The target is an F-box associated domain-containing protein from Brassica, possibly a single domain of it.

Target sequence: MFEFSCVIENVRYYYGDKGFLWYDEKLKDWRTINGLGLLVRHCRGGSGKIEMADYSGKLLMIWDKYKQYKHHPEKKIWCALIAFEKRNNDDEVWGKVEWANIVRTVPNSCVLLRSEIQAV

Starting nanobody (both chains are numbered sequentially): QVQLQESGGGLVQAGGSLRLSCAASGRTSDIFNMAWFRQTPGKEREFVAAIRWSDGSTLYADSVKGRLTISRGNAKNTVSLQMNVLKPDDTAVYYCAAVIVGFDEFVNYWGQGTQVTVSS

All structures and binding outcomes here are computational predictions, and none has been measured.

The first mutant of the starting nanobody is R52I/L59Y, both in CDR2. Arg52 lies against the target's like-charged Lys96, and Leu59 rests on the target's Leu81 and Trp99. The mutant is predicted to bind worse, and the starting design remains the template. No reliable complex emerges, so the cause is uncertain, though tyrosine may be too bulky at 59.

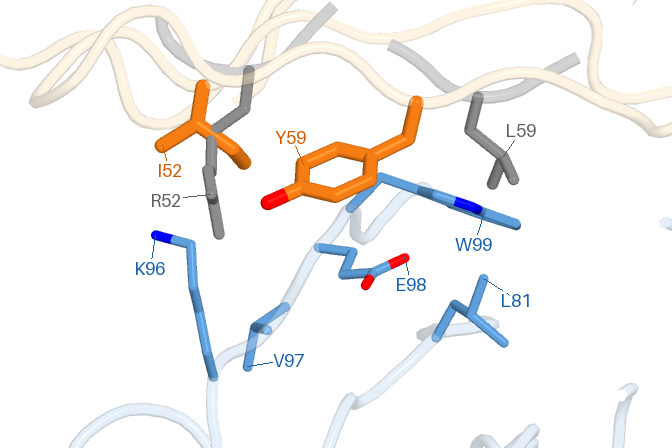
R52I and L59Y near target Leu81, Lys96 and Trp99, with old side chains in gray, new ones in orange and target residues in blue. Throughout, dashed lines are the polar contacts of just the one model drawn; some don't hold up in repeat predictions, and the text doesn't count them.

R52Y/D104G replaces the arginine beside target Lys96 and also CDR3's Asp104, which forms a salt bridge with Arg41 on a target helix. By the score it is far inferior to the template. Its placement is unresolved, and the ring at 52 cannot be separated from the loss of the acid at 104.

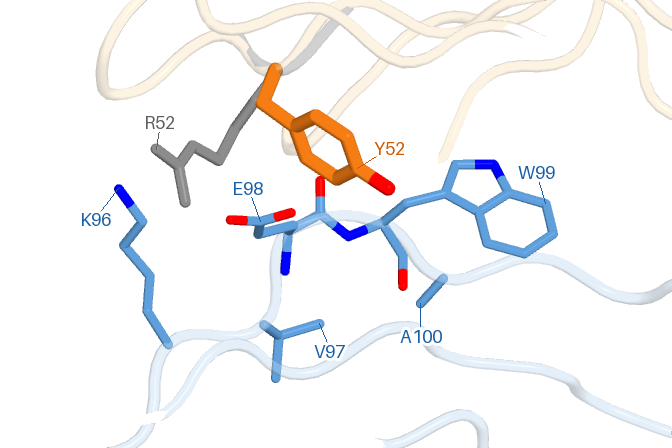
R52Y overlaid on the template's pose, beside target Lys96 through Ala100.

In F32T/N108Q, CDR1's Phe32 starts out against target Val97. CDR3's Asn108 touches target Trp78 and Ile102, and hydrogen-bonds to target Asn101 and the Ile102 backbone. Predicted binding is much worse. The model cannot place the mutant reliably; threonine may cover Val97 poorly, or glutamine may disturb the hydrogen bonds.

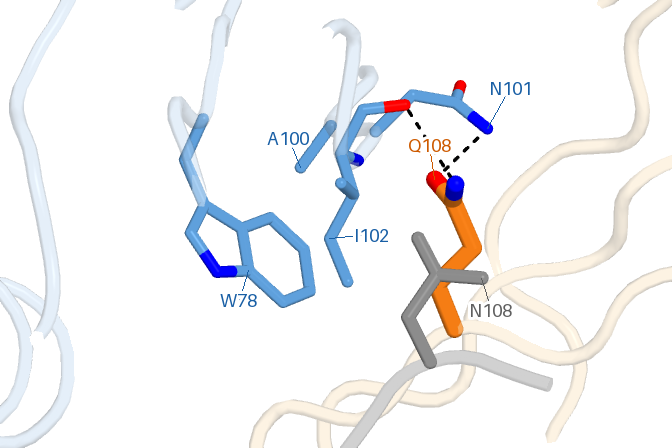
N108Q with target Trp78, Ala100, Asn101 and Ile102.

E105D/N108Q pairs the same change at 108 with a shortening of CDR3's Glu105, which touches target His42 and forms a salt bridge with target Lys65. This mutant is superior by the score and becomes the template. Asp105 keeps both contacts and adds a hydrogen bond to His42, perhaps because the shorter acid fits there more closely. Gln108 retains its hydrogen bonds but leaves Trp78, and the nanobody's Asn33 gains a hydrogen bond to target Asn101. Since glutamine can be tolerated, F32T is the likelier culprit in the previous mutant.

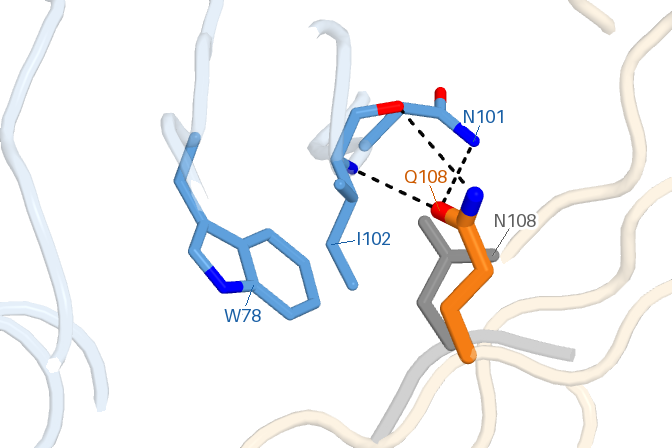
N108Q beside target Trp78, Asn101 and Ile102.

R52K/V99Y alters Arg52, now against target Lys96 and Glu98, and CDR3's Val99, which touches target Trp78 and Asn101. The pair is predicted to bind far worse than the template. There is no dependable structure to inspect, but lysine keeps a positive charge near Lys96, and tyrosine may overfill valine's space.

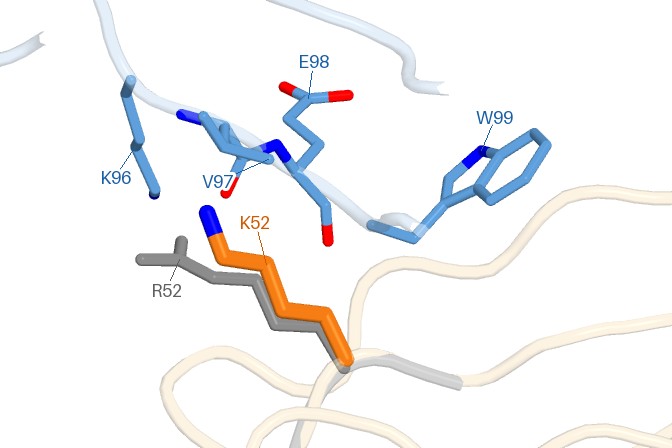
R52K overlaid on the template's pose, with target Lys96, Val97, Glu98 and Trp99.

R52N/Q108N changes that same arginine and reverts Gln108, which hydrogen-bonds to target Asn101 and the Ile102 backbone. Predicted binding improves, and both mutations pass into the template. Asn52 hydrogen-bonds to the backbone of target Glu98, while Asn108 keeps the bonds at its position and regains Trp78. Relief of repulsion from Lys96 and the restored packing could both contribute.

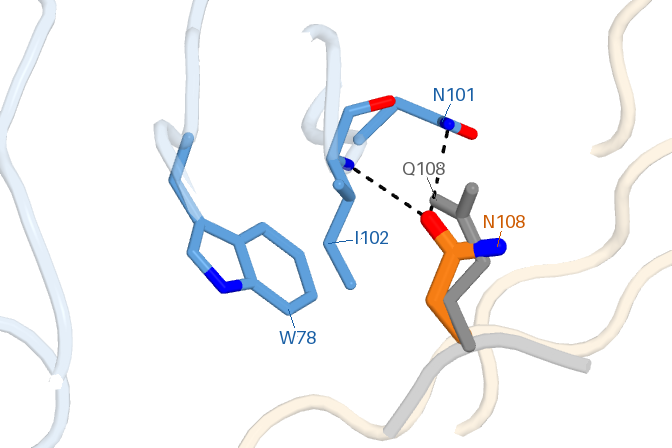
Q108N next to target Trp78, Asn101 and Ile102.

A97T/N108W enlarges Ala97, which only grazes target Asn101 from the base of CDR3, and Asn108, which bonds to Asn101 and Ile102 on the same strand. The result is far inferior by the score. No trustworthy pose is found. Tryptophan cannot reproduce the amide's hydrogen bonding and may crowd target Trp78, although the threonine's part is unknown.

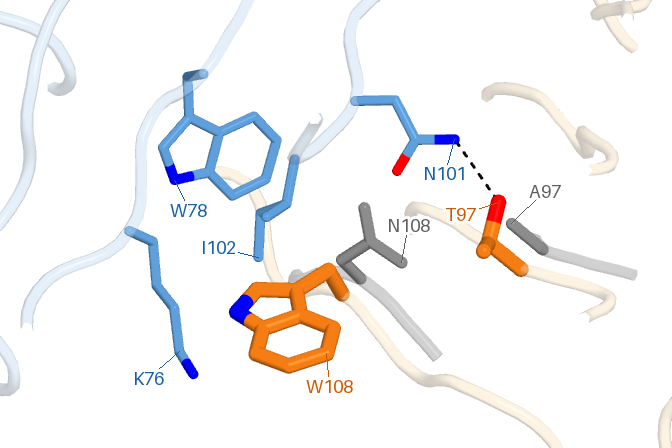
N108W and A97T among target Lys76, Trp78, Asn101 and Ile102.

N52R/D104G replaces Asn52, bonded to the backbone of target Glu98, and Asp104, paired with target Arg41. The mutant is predicted to bind worse. Arg52 finds a hydrogen bond to the backbone of target Val97 but again sits close to Lys96, and Gly104 merely brushes target Leu38 and Arg41. The nanobody's Phe106 gains contact with target Ala100. Renewed repulsion, the missing salt bridge or both may explain the decline.

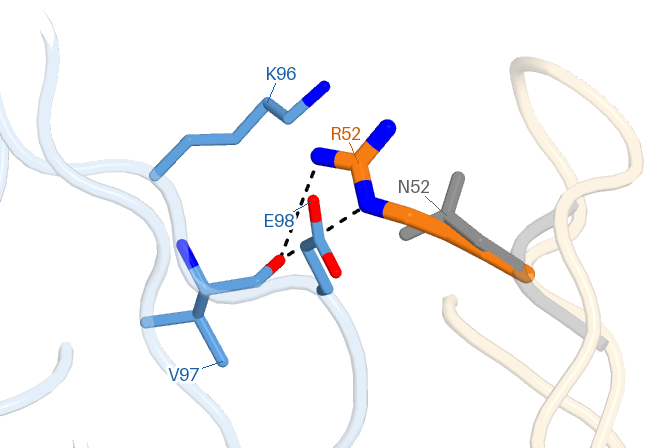
N52R beside target Lys96, Val97 and Glu98.

L59Y/F106R changes two hydrophobic residues: Leu59 touches target Tyr55, Leu81 and Trp99, and CDR3's Phe106 nestles among target Leu38, Leu39, His42 and Trp78. By the score, this mutant is greatly inferior. Its pose is uncertain, but a charged arginine seems a poor substitute for a ring in largely nonpolar surroundings. Tyr59 has now appeared in two losing mutants, though never alone.

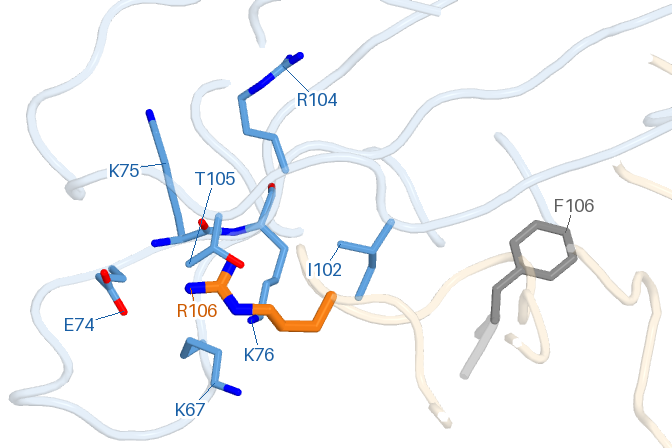
F106R overlaid on the template's pose, with target residues including Lys67, Lys75, Lys76 and Arg104.

A35M/S54E lengthens two small residues. CDR1's Ala35 lightly contacts target Trp99 and Asn101, and CDR2's Ser54 just reaches target Lys96. Binding is predicted to be much worse, with no credible complex. Glutamate might be expected to suit a neighboring lysine, so lack of room for methionine is a plausible but unconfirmed cause.

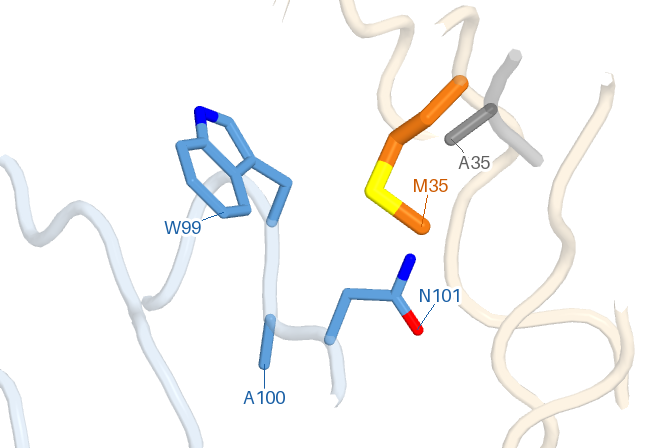
A35M facing target Trp99, Ala100 and Asn101.

L59N/A97T puts polar groups in place of Leu59, which lies on target Tyr55, Leu81 and Trp99, and Ala97, at the edge of target Asn101. It is predicted to bind better and takes over as the template. Asn59 still touches Leu81 and Trp99 and adds a hydrogen bond to target Glu98, while Thr97 hydrogen-bonds to Asn101. The nanobody's Asn52 and Ser54 gain bonds to the target's Val97 backbone and Lys96, respectively. Its Phe106 reaches target Ala100, though its Phe32 leaves Trp99. The gain probably reflects more hydrogen bonding along this strand with little added bulk. It also points to Trp108 as the problem in A97T/N108W.

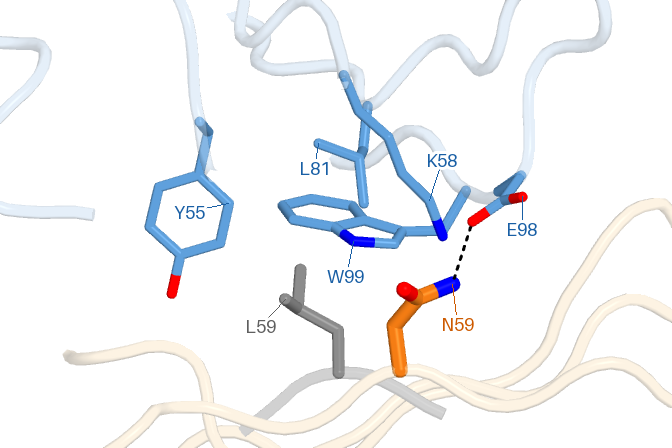
L59N with target Tyr55, Lys58, Leu81, Glu98 and Trp99.

N59R/D105L replaces Asn59, which contacts target Leu81, Glu98 and Trp99, and Asp105, which bonds to target His42 and Lys65. The score rates it far inferior to the template. Arg59 rests on target Tyr55 and Trp99 without bonding to Glu98, and Leu105 only leans against His42. The nanobody's Phe32 returns to Trp99, but the bonds just gained by its Asn52 and Ser54 disappear. Losing polar contacts in both loops likely accounts for the drop.

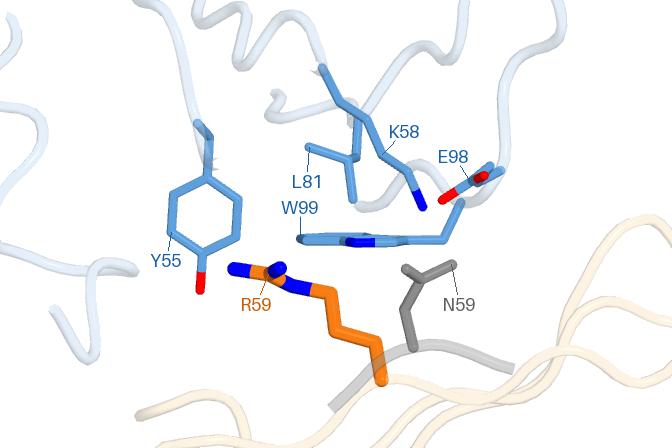
N59R near target Tyr55, Lys58, Leu81, Glu98 and Trp99.

D104G/D105E changes the adjacent CDR3 acids, Asp104 facing target Arg41 and Asp105 facing target His42 and Lys65. Predicted binding is about the same, and the template stays. Gly104 hydrogen-bonds to Arg41 through its backbone, while Glu105 keeps the Lys65 salt bridge but loses His42. The Arg41 salt bridge therefore seems dispensable here, and either acid can serve at 105. This also casts more suspicion on position 52 in the earlier mutants containing D104G.

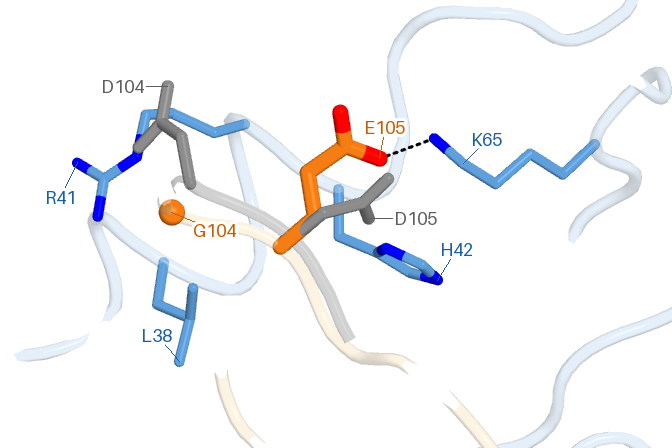
D104G and D105E with target Leu38, Arg41, His42 and Lys65.

D55G/N108D removes CDR2's Asp55, the salt-bridge partner of target Lys96, and puts a charge on Asn108, which bonds to target Asn101 and the Ile102 backbone. This mutant is predicted to bind far worse. Gly55 scarcely reaches Lys96, and the nanobody's Ser54 also loses its bond there. Asp108 stays against Trp78 and Ile102 and pairs with target Lys76, but forfeits its former hydrogen bonds, probably because a carboxylate cannot donate them. New contacts from the nanobody's Phe47, Asn59 and Tyr60 to target Val120, Lys58 and Tyr55, respectively, apparently do not compensate.

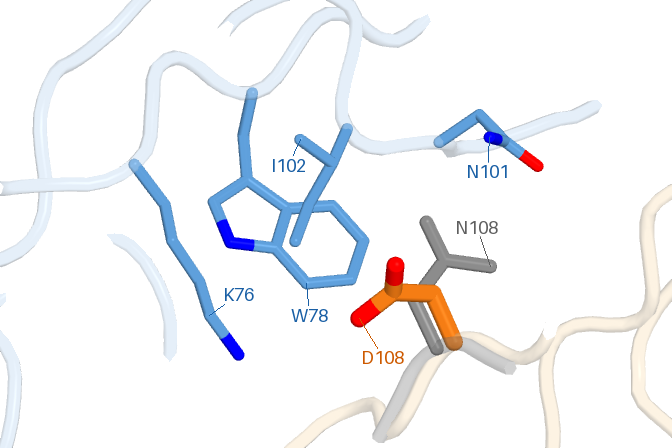
N108D among target Lys76, Trp78, Asn101 and Ile102.

N33L/T97A changes CDR1's Asn33, which lies on target Trp99 and hydrogen-bonds to the target's Ala100 backbone, and Thr97, which bonds to target Asn101. It is far inferior by the score. The complex is poorly defined, but neither new side chain can form hydrogen bonds. Earlier templates managed with Ala97, which makes Leu33 the stronger suspect.

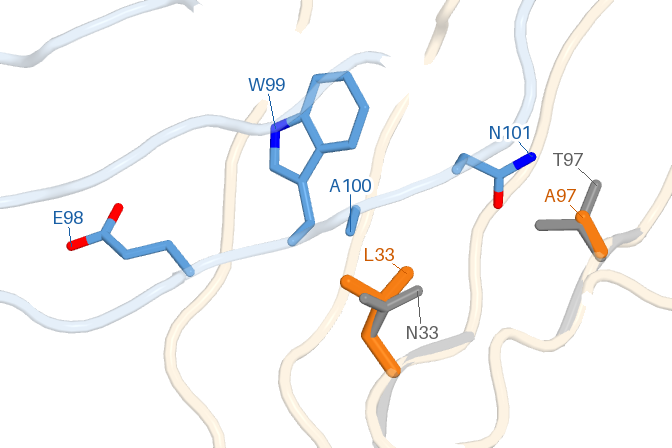
N33L and T97A overlaid on the template's pose, beside target Glu98 through Asn101.

N33Y/N108K replaces the asparagines that bond to the target backbone, Asn33 at Ala100 and Asn108 at Ile102. Predicted binding is much worse than the template's. No convincing pose results. Both replacements are larger and may miss those backbone groups, and lysine could also be repelled by target Lys76.

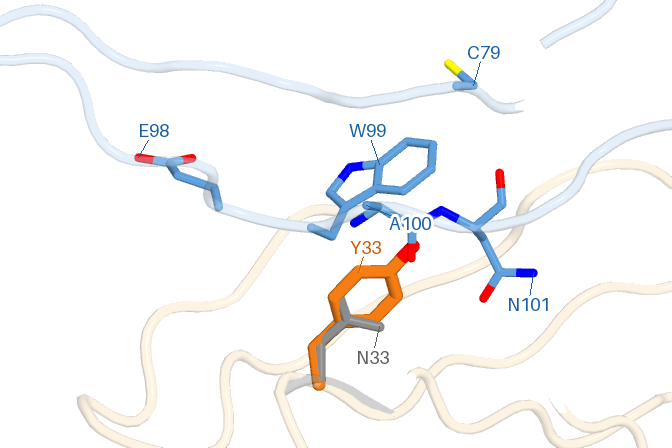
N33Y overlaid on the template's pose, with target Cys79 and Glu98 through Asn101.

The best design overall is the template carrying R52N/L59N/A97T/E105D. It is predicted to bind far better than the starting nanobody, and its interface is modelled with confidence.

Final sequence: QVQLQESGGGLVQAGGSLRLSCAASGRTSDIFNMAWFRQTPGKEREFVAAINWSDGSTNYADSVKGRLTISRGNAKNTVSLQMNVLKPDDTAVYYCTAVIVGFDDFVNYWGQGTQVTVSS

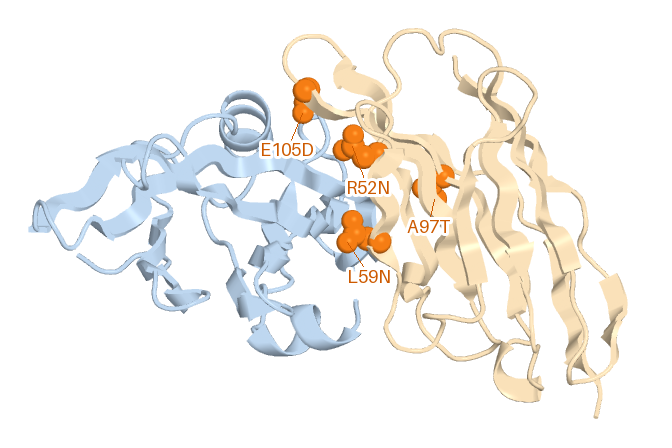
The whole final complex, with the target in pale blue, the nanobody in pale orange and side chains that differ from the start as orange spheres.

The predictions favor a binder that lines the target strand from Lys96 to Arg104 with compact polar side chains. Asparagines at nanobody positions 33, 52 and 108 hydrogen-bond to its backbone, with glutamine tolerated at 108. The nanobody's Asn59 and Thr97 engage target Glu98 and Asn101, and its Asn52, Ser54 and Asp55 give target Lys96 neutral or acidic partners.

Nonpolar packing completes this face, with the nanobody's Phe32 on target Val97 and its unmutated framework residues Phe37 and Phe47 on target Val103 and Trp99, respectively. Toward the target helix, the models favor phenylalanine at 106, set among target Leu38, His42 and Trp78, and an acid at 105 for target Lys65. The acid at 104 appears less important.

The predictions argue against positive charge beside target Lys96, bulky residues at nanobody positions 33, 35, 52, 59, 99 and 108, and trading the hydrogen bonds at 108 for a salt bridge. Because every mutant carries two mutations, these preferences for individual positions remain inferences.